Target, bacterial 2-isopropylmalate synthase: MGRSAFAHKGGVHVSAVTKNSAAYEHMPPELVGNSRRVLVSDMAGKSNIAYKAKALGIDLDKKNALGKVVREVKLMEDKGYQFDAADGSLSVLMKKAVGQFVEPFTLECFSVVTSRTLDNPCLSQATIKISVGGEEELTAAEGNGPVNALDHALRKALTKFYPQIKEMHLVDFKVRTLEGSEGTAAGVRVLLDSTDGSELWSTTGVSENIIEASWQALIDSIEYKLSKDRKKR

Starting nanobody, numbered sequentially along the chain: EVQLVESGGGLVQPGRSLTLSCAASGSTFSFSVSGWYRQAPGKQRELVAAIGSQGTYYADSVKGRFTISRDNAKNSIYLQMNSLRPEDTALYYCARKDGGRGSYYYWGQGTQVTVSS

Computed backbone of the complex, before any changes:
């Protein structure tokens, strides 16, 4: 098992106190100068999660949340999620585990239609219905593709309740196919990178349906933004 | 191992232009998101511009005056800064994210930009 002394996890040293250990907490890699890639062993699973929680400002000692988070992350990674690339998704998961998450909206439904006409490239349209505090909002938007249309419609609906959504910008979007297991169809993993001008964060989704995988990543990105802004107020 | 080296900073008069460069060395992996941050004395660091596969971001204070660009062949990003103002005075940092291995950003040490009469 390889460990890196450069990025050690603070406060957790069981197997690595006298050895080079990945991700010690004296330096959060996202916010400090040059860093090395962290190699993590199974023995460091809890310490890696604890390190990331501290870097994100989340206290996992409450309600035995660390064990819950480690178990949930492992289960989801077995399905193809990639939380080491998705700090925004991990933050939302951690906040839900410690009871510090307030649902910002409820999805009622959405639909996305992509159509092609003789004279035009493919155009996607999305409609979405959400509710916030019992108030419903129905919007529609167009996009260059189905995910783009869905994102536009969702933001249009949410901006009426949360003007800070206008600060968000999607910067990167990647899709990778996942190898299927025996007897199952291959899925896809989506990774999104977003910013609001004060930070950049990444979110992820996994599904056999690319729209569903993208939806998961979009929701995590929005929930991360709204959760962190709520604490500022 | 991976190092980001900024260049192009300096002292300039208001209304003039500068181009900042950030070259990466010690890595063969691609970066997914790259950006420029700045920090003026006594202020918090702020994101100035970012670039990725879905487009670019600019802070409102620089929109229309600054342009971020990327040259993957040179493993570099640039910040073209036009119509510079005294309030653009800051230490400018390059930050670049590993293209899918994690949430880790690599940071340069910064290059000073000073806009004054």

All structures and outcomes described here are computed predictions that have not been checked by experiment.

Step 1 made Y105A in the binder's CDR3, and predicted affinity was flat against the starting design, which served as the reference. The tyrosine had rested against target L200, whereas alanine made no lasting contact and the binder shifted. The ring therefore seemed dispensable, but the mutation brought no gain and was not kept.

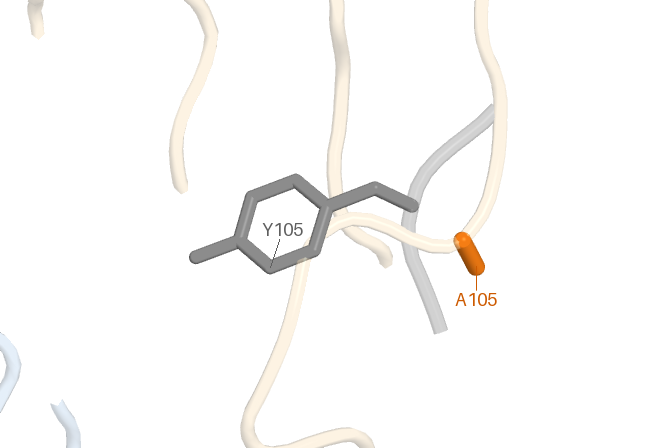
Y105A, with the old binder laid onto the new pose, the old side chain gray and the new one orange; target residues, blue in other close-ups, are too distant to be drawn. Dashes in these pictures mark polar contacts in a single prediction; the text goes by what most predictions agree on, which may be fewer bonds.

In step 2, S103G+Y105Q left the binder's modelled hold on the target about as it was. In CDR3, S103 had shared a main-chain hydrogen bond with target D84, while glycine only grazed target A85, and Q105 gave up the packing against target L200. As the binder moved, its S32 gained a hydrogen bond to target D193 and its V33 lost contact with target D172. Gains and losses may have offset each other, and the reference was unchanged.

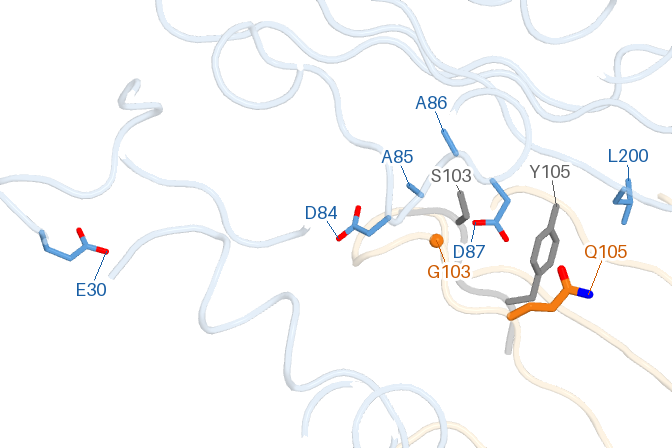
S103G+Y105Q, with target D84, A85, A86, D87 and L200.

Step 3, D98A, yielded a binder predicted to grip about as firmly as the reference. Neither residue at this CDR3 position made a stable target contact, suggesting that the acid contributed little. In the shifted pose, binder Y37 and A50 met target L200, binder K97 hydrogen-bonded to the backbone of target A85, and binder V33 left target V171. The mutation was not carried forward.

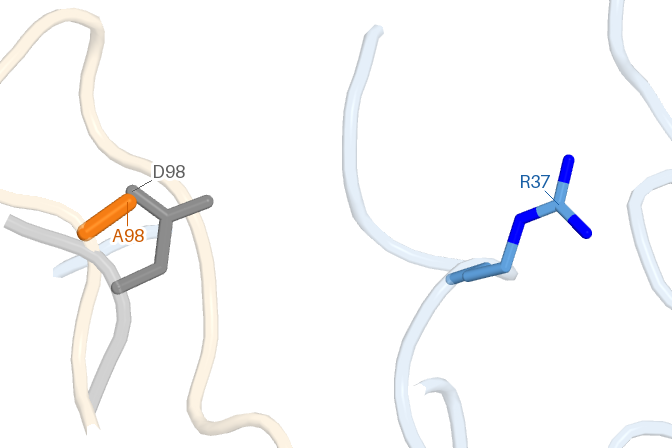
D98A, with target R37.

Step 4 tried R101K+Y105Q in CDR3, and predicted binding stayed put. R101 had only brushed target Q82 and D84, and lysine, which preserved the charge, brushed Q82 alone. Q105 again lacked the contact with target L200. The binder resettled, its Y57 gaining a hydrogen bond to the backbone of target G197 and its V33 losing target D172. Neither mutation was kept.

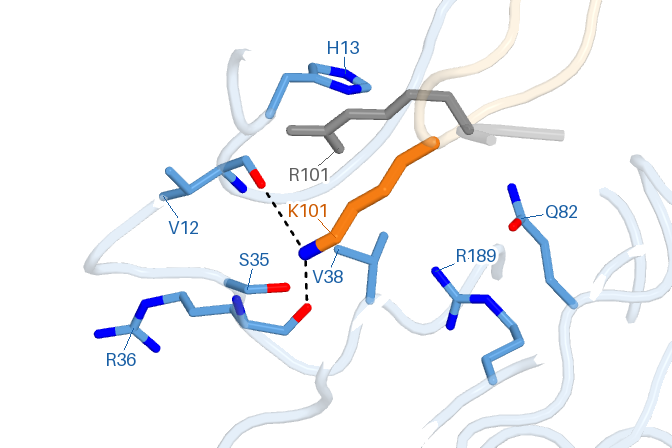
R101K, with the old binder laid onto the new pose and target residues including R36, Q82 and R189.

For the S103K variant in step 5, computed affinity held steady. The serine's main-chain hydrogen bond with target D84 gave way to packing and a salt bridge with the same residue. With a change of pose, binder K97 and R101 formed hydrogen bonds to target A85 and Q82, respectively, and binder W107 met target S35. These additions brought no clear benefit, perhaps because pairing charges means giving up their contacts with water. The starting design remained the reference.

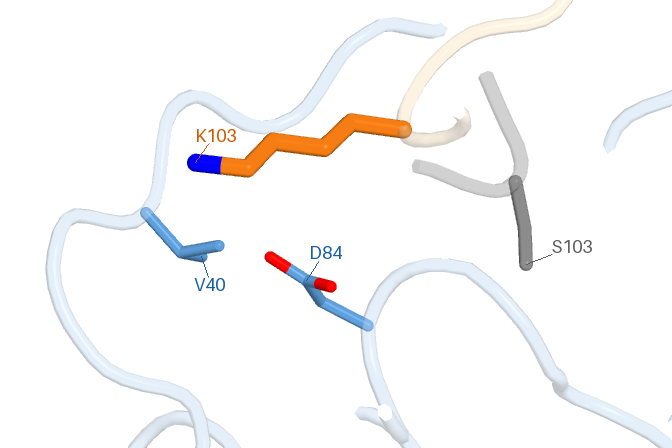
S103K, with the old binder laid onto the new pose and target V40 and D84.

Step 6 made Q54L in CDR2, and predicted affinity went up. Like glutamine, leucine lay along the target strand from L170 through V171 and D172 to F173 and shared a main-chain hydrogen bond with V171. Elsewhere, binder K97 gained a bond to the backbone of target A85, and binder V33 lost target D172. Since position 54 kept its partners, the likely explanation was that a nonpolar side chain suited this largely hydrophobic stretch better than an amide. The Q54L design became the reference.

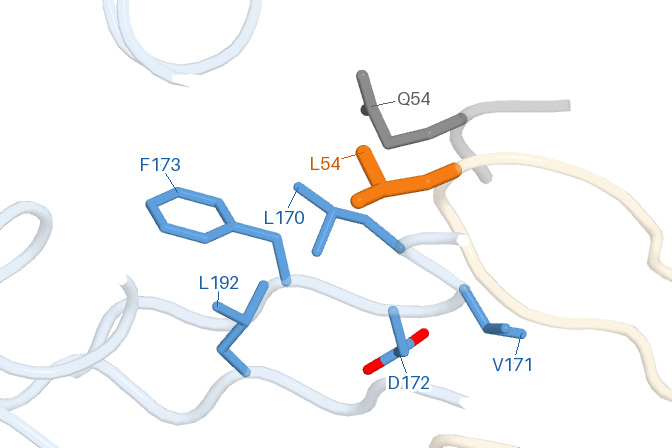
Q54L, with target L170 to F173 and L192.

In step 7, S53F+Y57R left the modelled hold far looser than that of the reference. In CDR2, S53 had hydrogen-bonded with target V171, D172 and F173, while Y57 had lain against target H169, T195 and G197. The variant could not be placed reliably on the target, so its contacts were unknown. This step alone could not divide the loss between the mutations, and both were dropped.

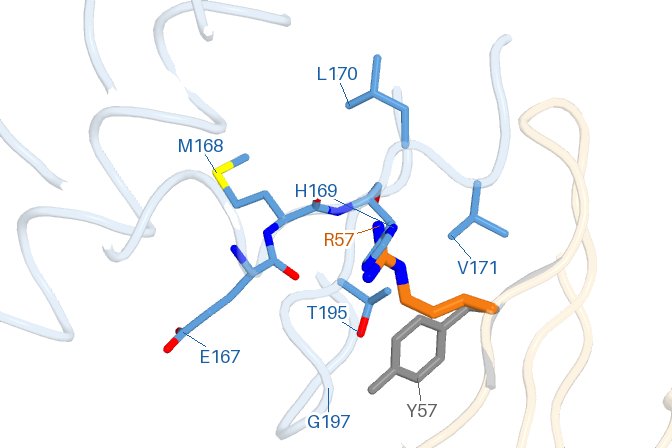
Y57R, with the variant laid onto the earlier design's pose and target residues including H169, T195 and G197.

Step 8, S53F alone, yielded a binder expected to grip far less firmly than the reference, again with no trustworthy pose. The serine had bonded to target V171 and D172 through its backbone, and to D172 and the backbone of F173 through its hydroxyl. Phenylalanine lacked that hydroxyl and was probably too bulky to sit so close to the strand. It was rejected, and because it caused a large loss by itself, the effect of Y57R remained unresolved.

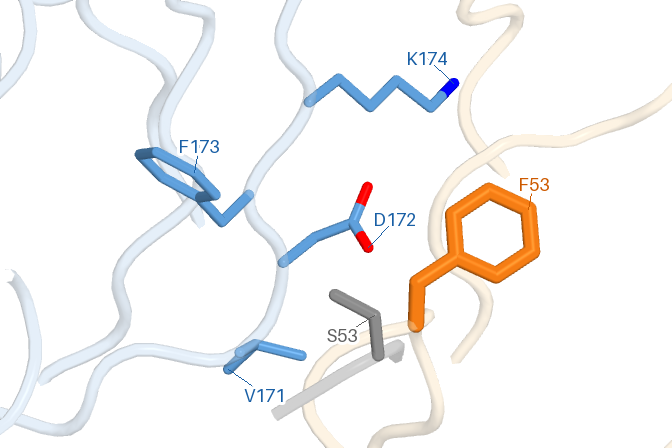
S53F, with target V171, D172, F173 and K174.

Step 9 tried Y57T, and predicted binding went down. The tyrosine had spanned target H169, T195 and G197, but threonine reached only T195. The pose moved, and binder V33 came away from target V171 and L200. The broad ring apparently bridged the target's strand and neighbouring loop in a way that a short side chain could not, so Y57 stayed.

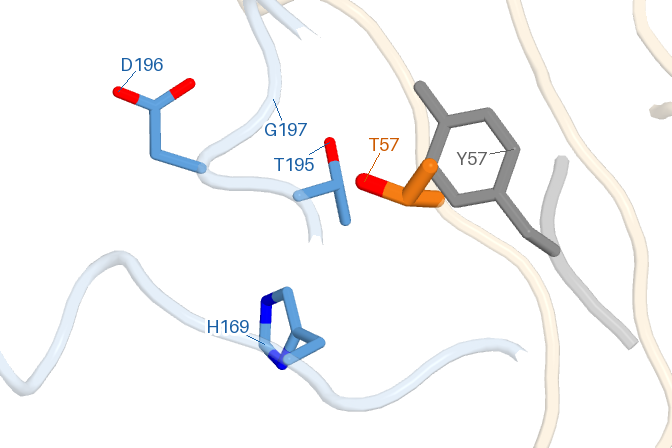
Y57T, with target H169, T195, D196 and G197.

For the L54K variant in step 10, computed affinity declined sharply. Lysine kept the leucine's contacts with target L170 to F173, including the main-chain bond to V171. However, the binder shifted, and its S53 lost its own main-chain bond with target V171, although binder V33 regained target D172. A charge was probably costly on a surface where leucine had also outperformed polar glutamine. L54 was retained.

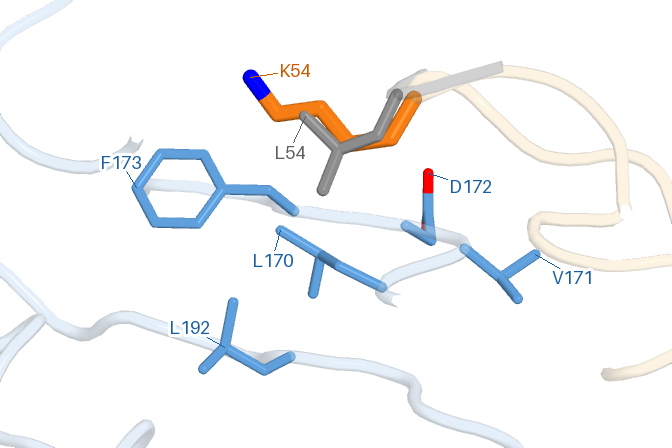
L54K, with target L170 to F173 and L192.

Step 11 made S32Y in CDR1, and predicted affinity fell. Serine had lightly touched target D172, K174 and D193, while tyrosine found no stable partner. In the altered pose, binder F31 gained a backbone hydrogen bond to target K174, and binder V33 exchanged target L200 for D172. Binder K97 and S103 also lost their bonds to target A85 and D84, respectively. The larger residue seemed to displace the binder, and it was not kept.

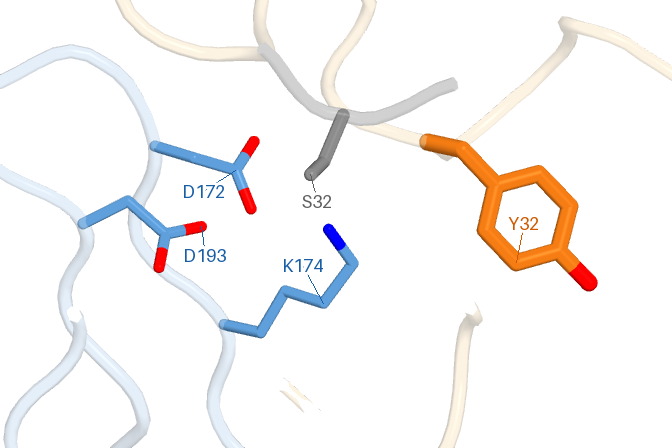
S32Y, with target D172, K174 and D193.

In step 12, V33F left the modelled hold much looser. This CDR1 valine had fitted against target V171, D193 and L200. Phenylalanine still reached V171 and L200 but lost D193, and as the binder moved, its framework residue L47 lost contact with target L200. Both side chains were hydrophobic, so size or shape was the likely problem, and the reference kept V33.

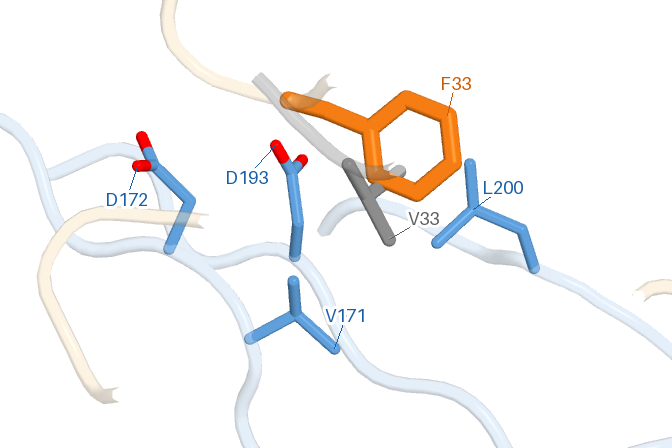
V33F, with target V171, D172, D193 and L200.

Step 13, G55E, yielded a binder predicted to grip more firmly than the reference. The CDR2 glycine had only skimmed target V171. Glutamate packed against target H169 and hydrogen-bonded to it, and also formed a main-chain bond with target L170. This appeared to extend the pairing of CDR2 along the target strand, outweighing the bond between binder K97 and target A85 that was lost as the pose shifted. Q54L+G55E became the reference.

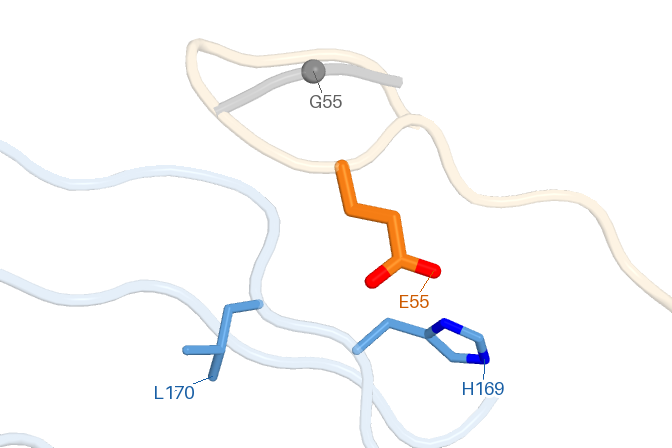
G55E, with target H169 and L170.

Step 14 tried G102S+Y105Q in CDR3, and predicted binding went up. G102 had made only glancing contact with target Q82 and A85, whereas serine hydrogen-bonded to the backbones of target A85, A86 and D87 and leaned on D87. Q105 gave up target L200, but binder K97 and Y104 reached it in the new pose, and binder E55 added packing against target L170. Hydrogen bonds from binder K97 to target S202 and from binder S103 to the backbone of target D84 were lost. The new hydroxyl offered a plausible explanation, but neither mutation was tried alone, so the gain belonged to the pair. Both were kept.

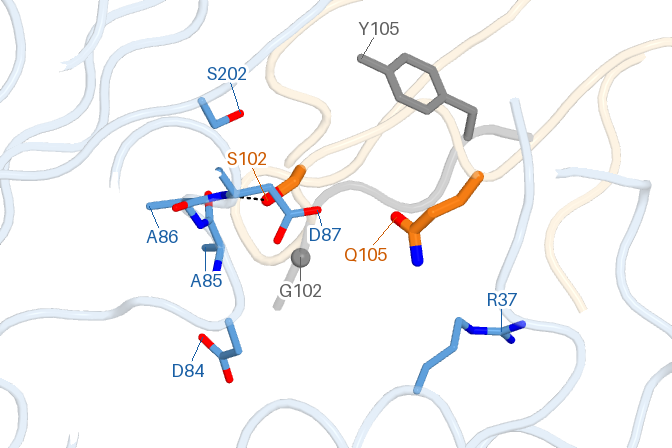
G102S+Y105Q, with the old binder laid onto the new pose and target R37, D84 to D87 and S202.

The best design, Q54L+G55E+G102S+Y105Q, had a confidently modelled interface and was predicted to bind far better than the start: EVQLVESGGGLVQPGRSLTLSCAASGSTFSFSVSGWYRQAPGKQRELVAAIGSLETYYADSVKGRFTISRDNAKNSIYLQMNSLRPEDTALYYCARKDGGRSSYQYWGQGTQVTVSS

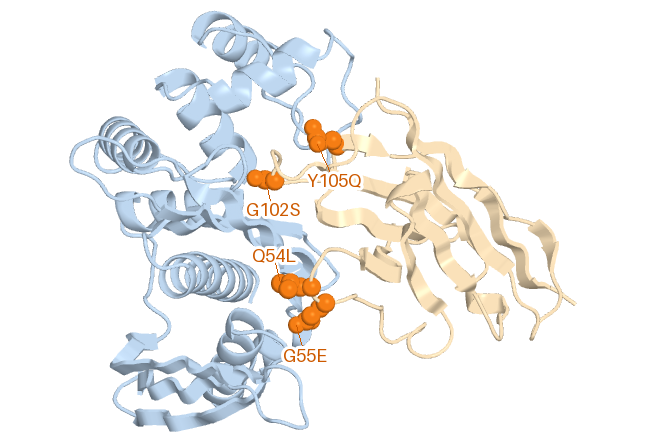
The whole final complex, with the target pale blue, the binder pale orange and the side chains that differ from the start as orange spheres.

Overall, the predictions favored a binder whose CDR2 paired closely with the target strand from H169 to F173. On the binder, that meant a small hydrogen-bonding serine at 53, a nonpolar leucine at 54, and a broad tyrosine at 57 spanning target H169, T195 and G197. Glutamate at binder position 55 engaged target H169 and was favored over glycine, although it ended up near the like charge of target D151.

Around this core, the favored design kept compact residues at binder positions 32 and 33, a salt bridge from binder K97 to target D193 (never tested by mutation), and binder S102, introduced with Q105, bonded to the target backbone from A85 to D87. The changes tried at binder positions 98, 101 and 103 made little predicted difference. The predictions argued against bulky aromatics at binder positions 32, 33 and 53, a positive charge at 54, and a short side chain at 57.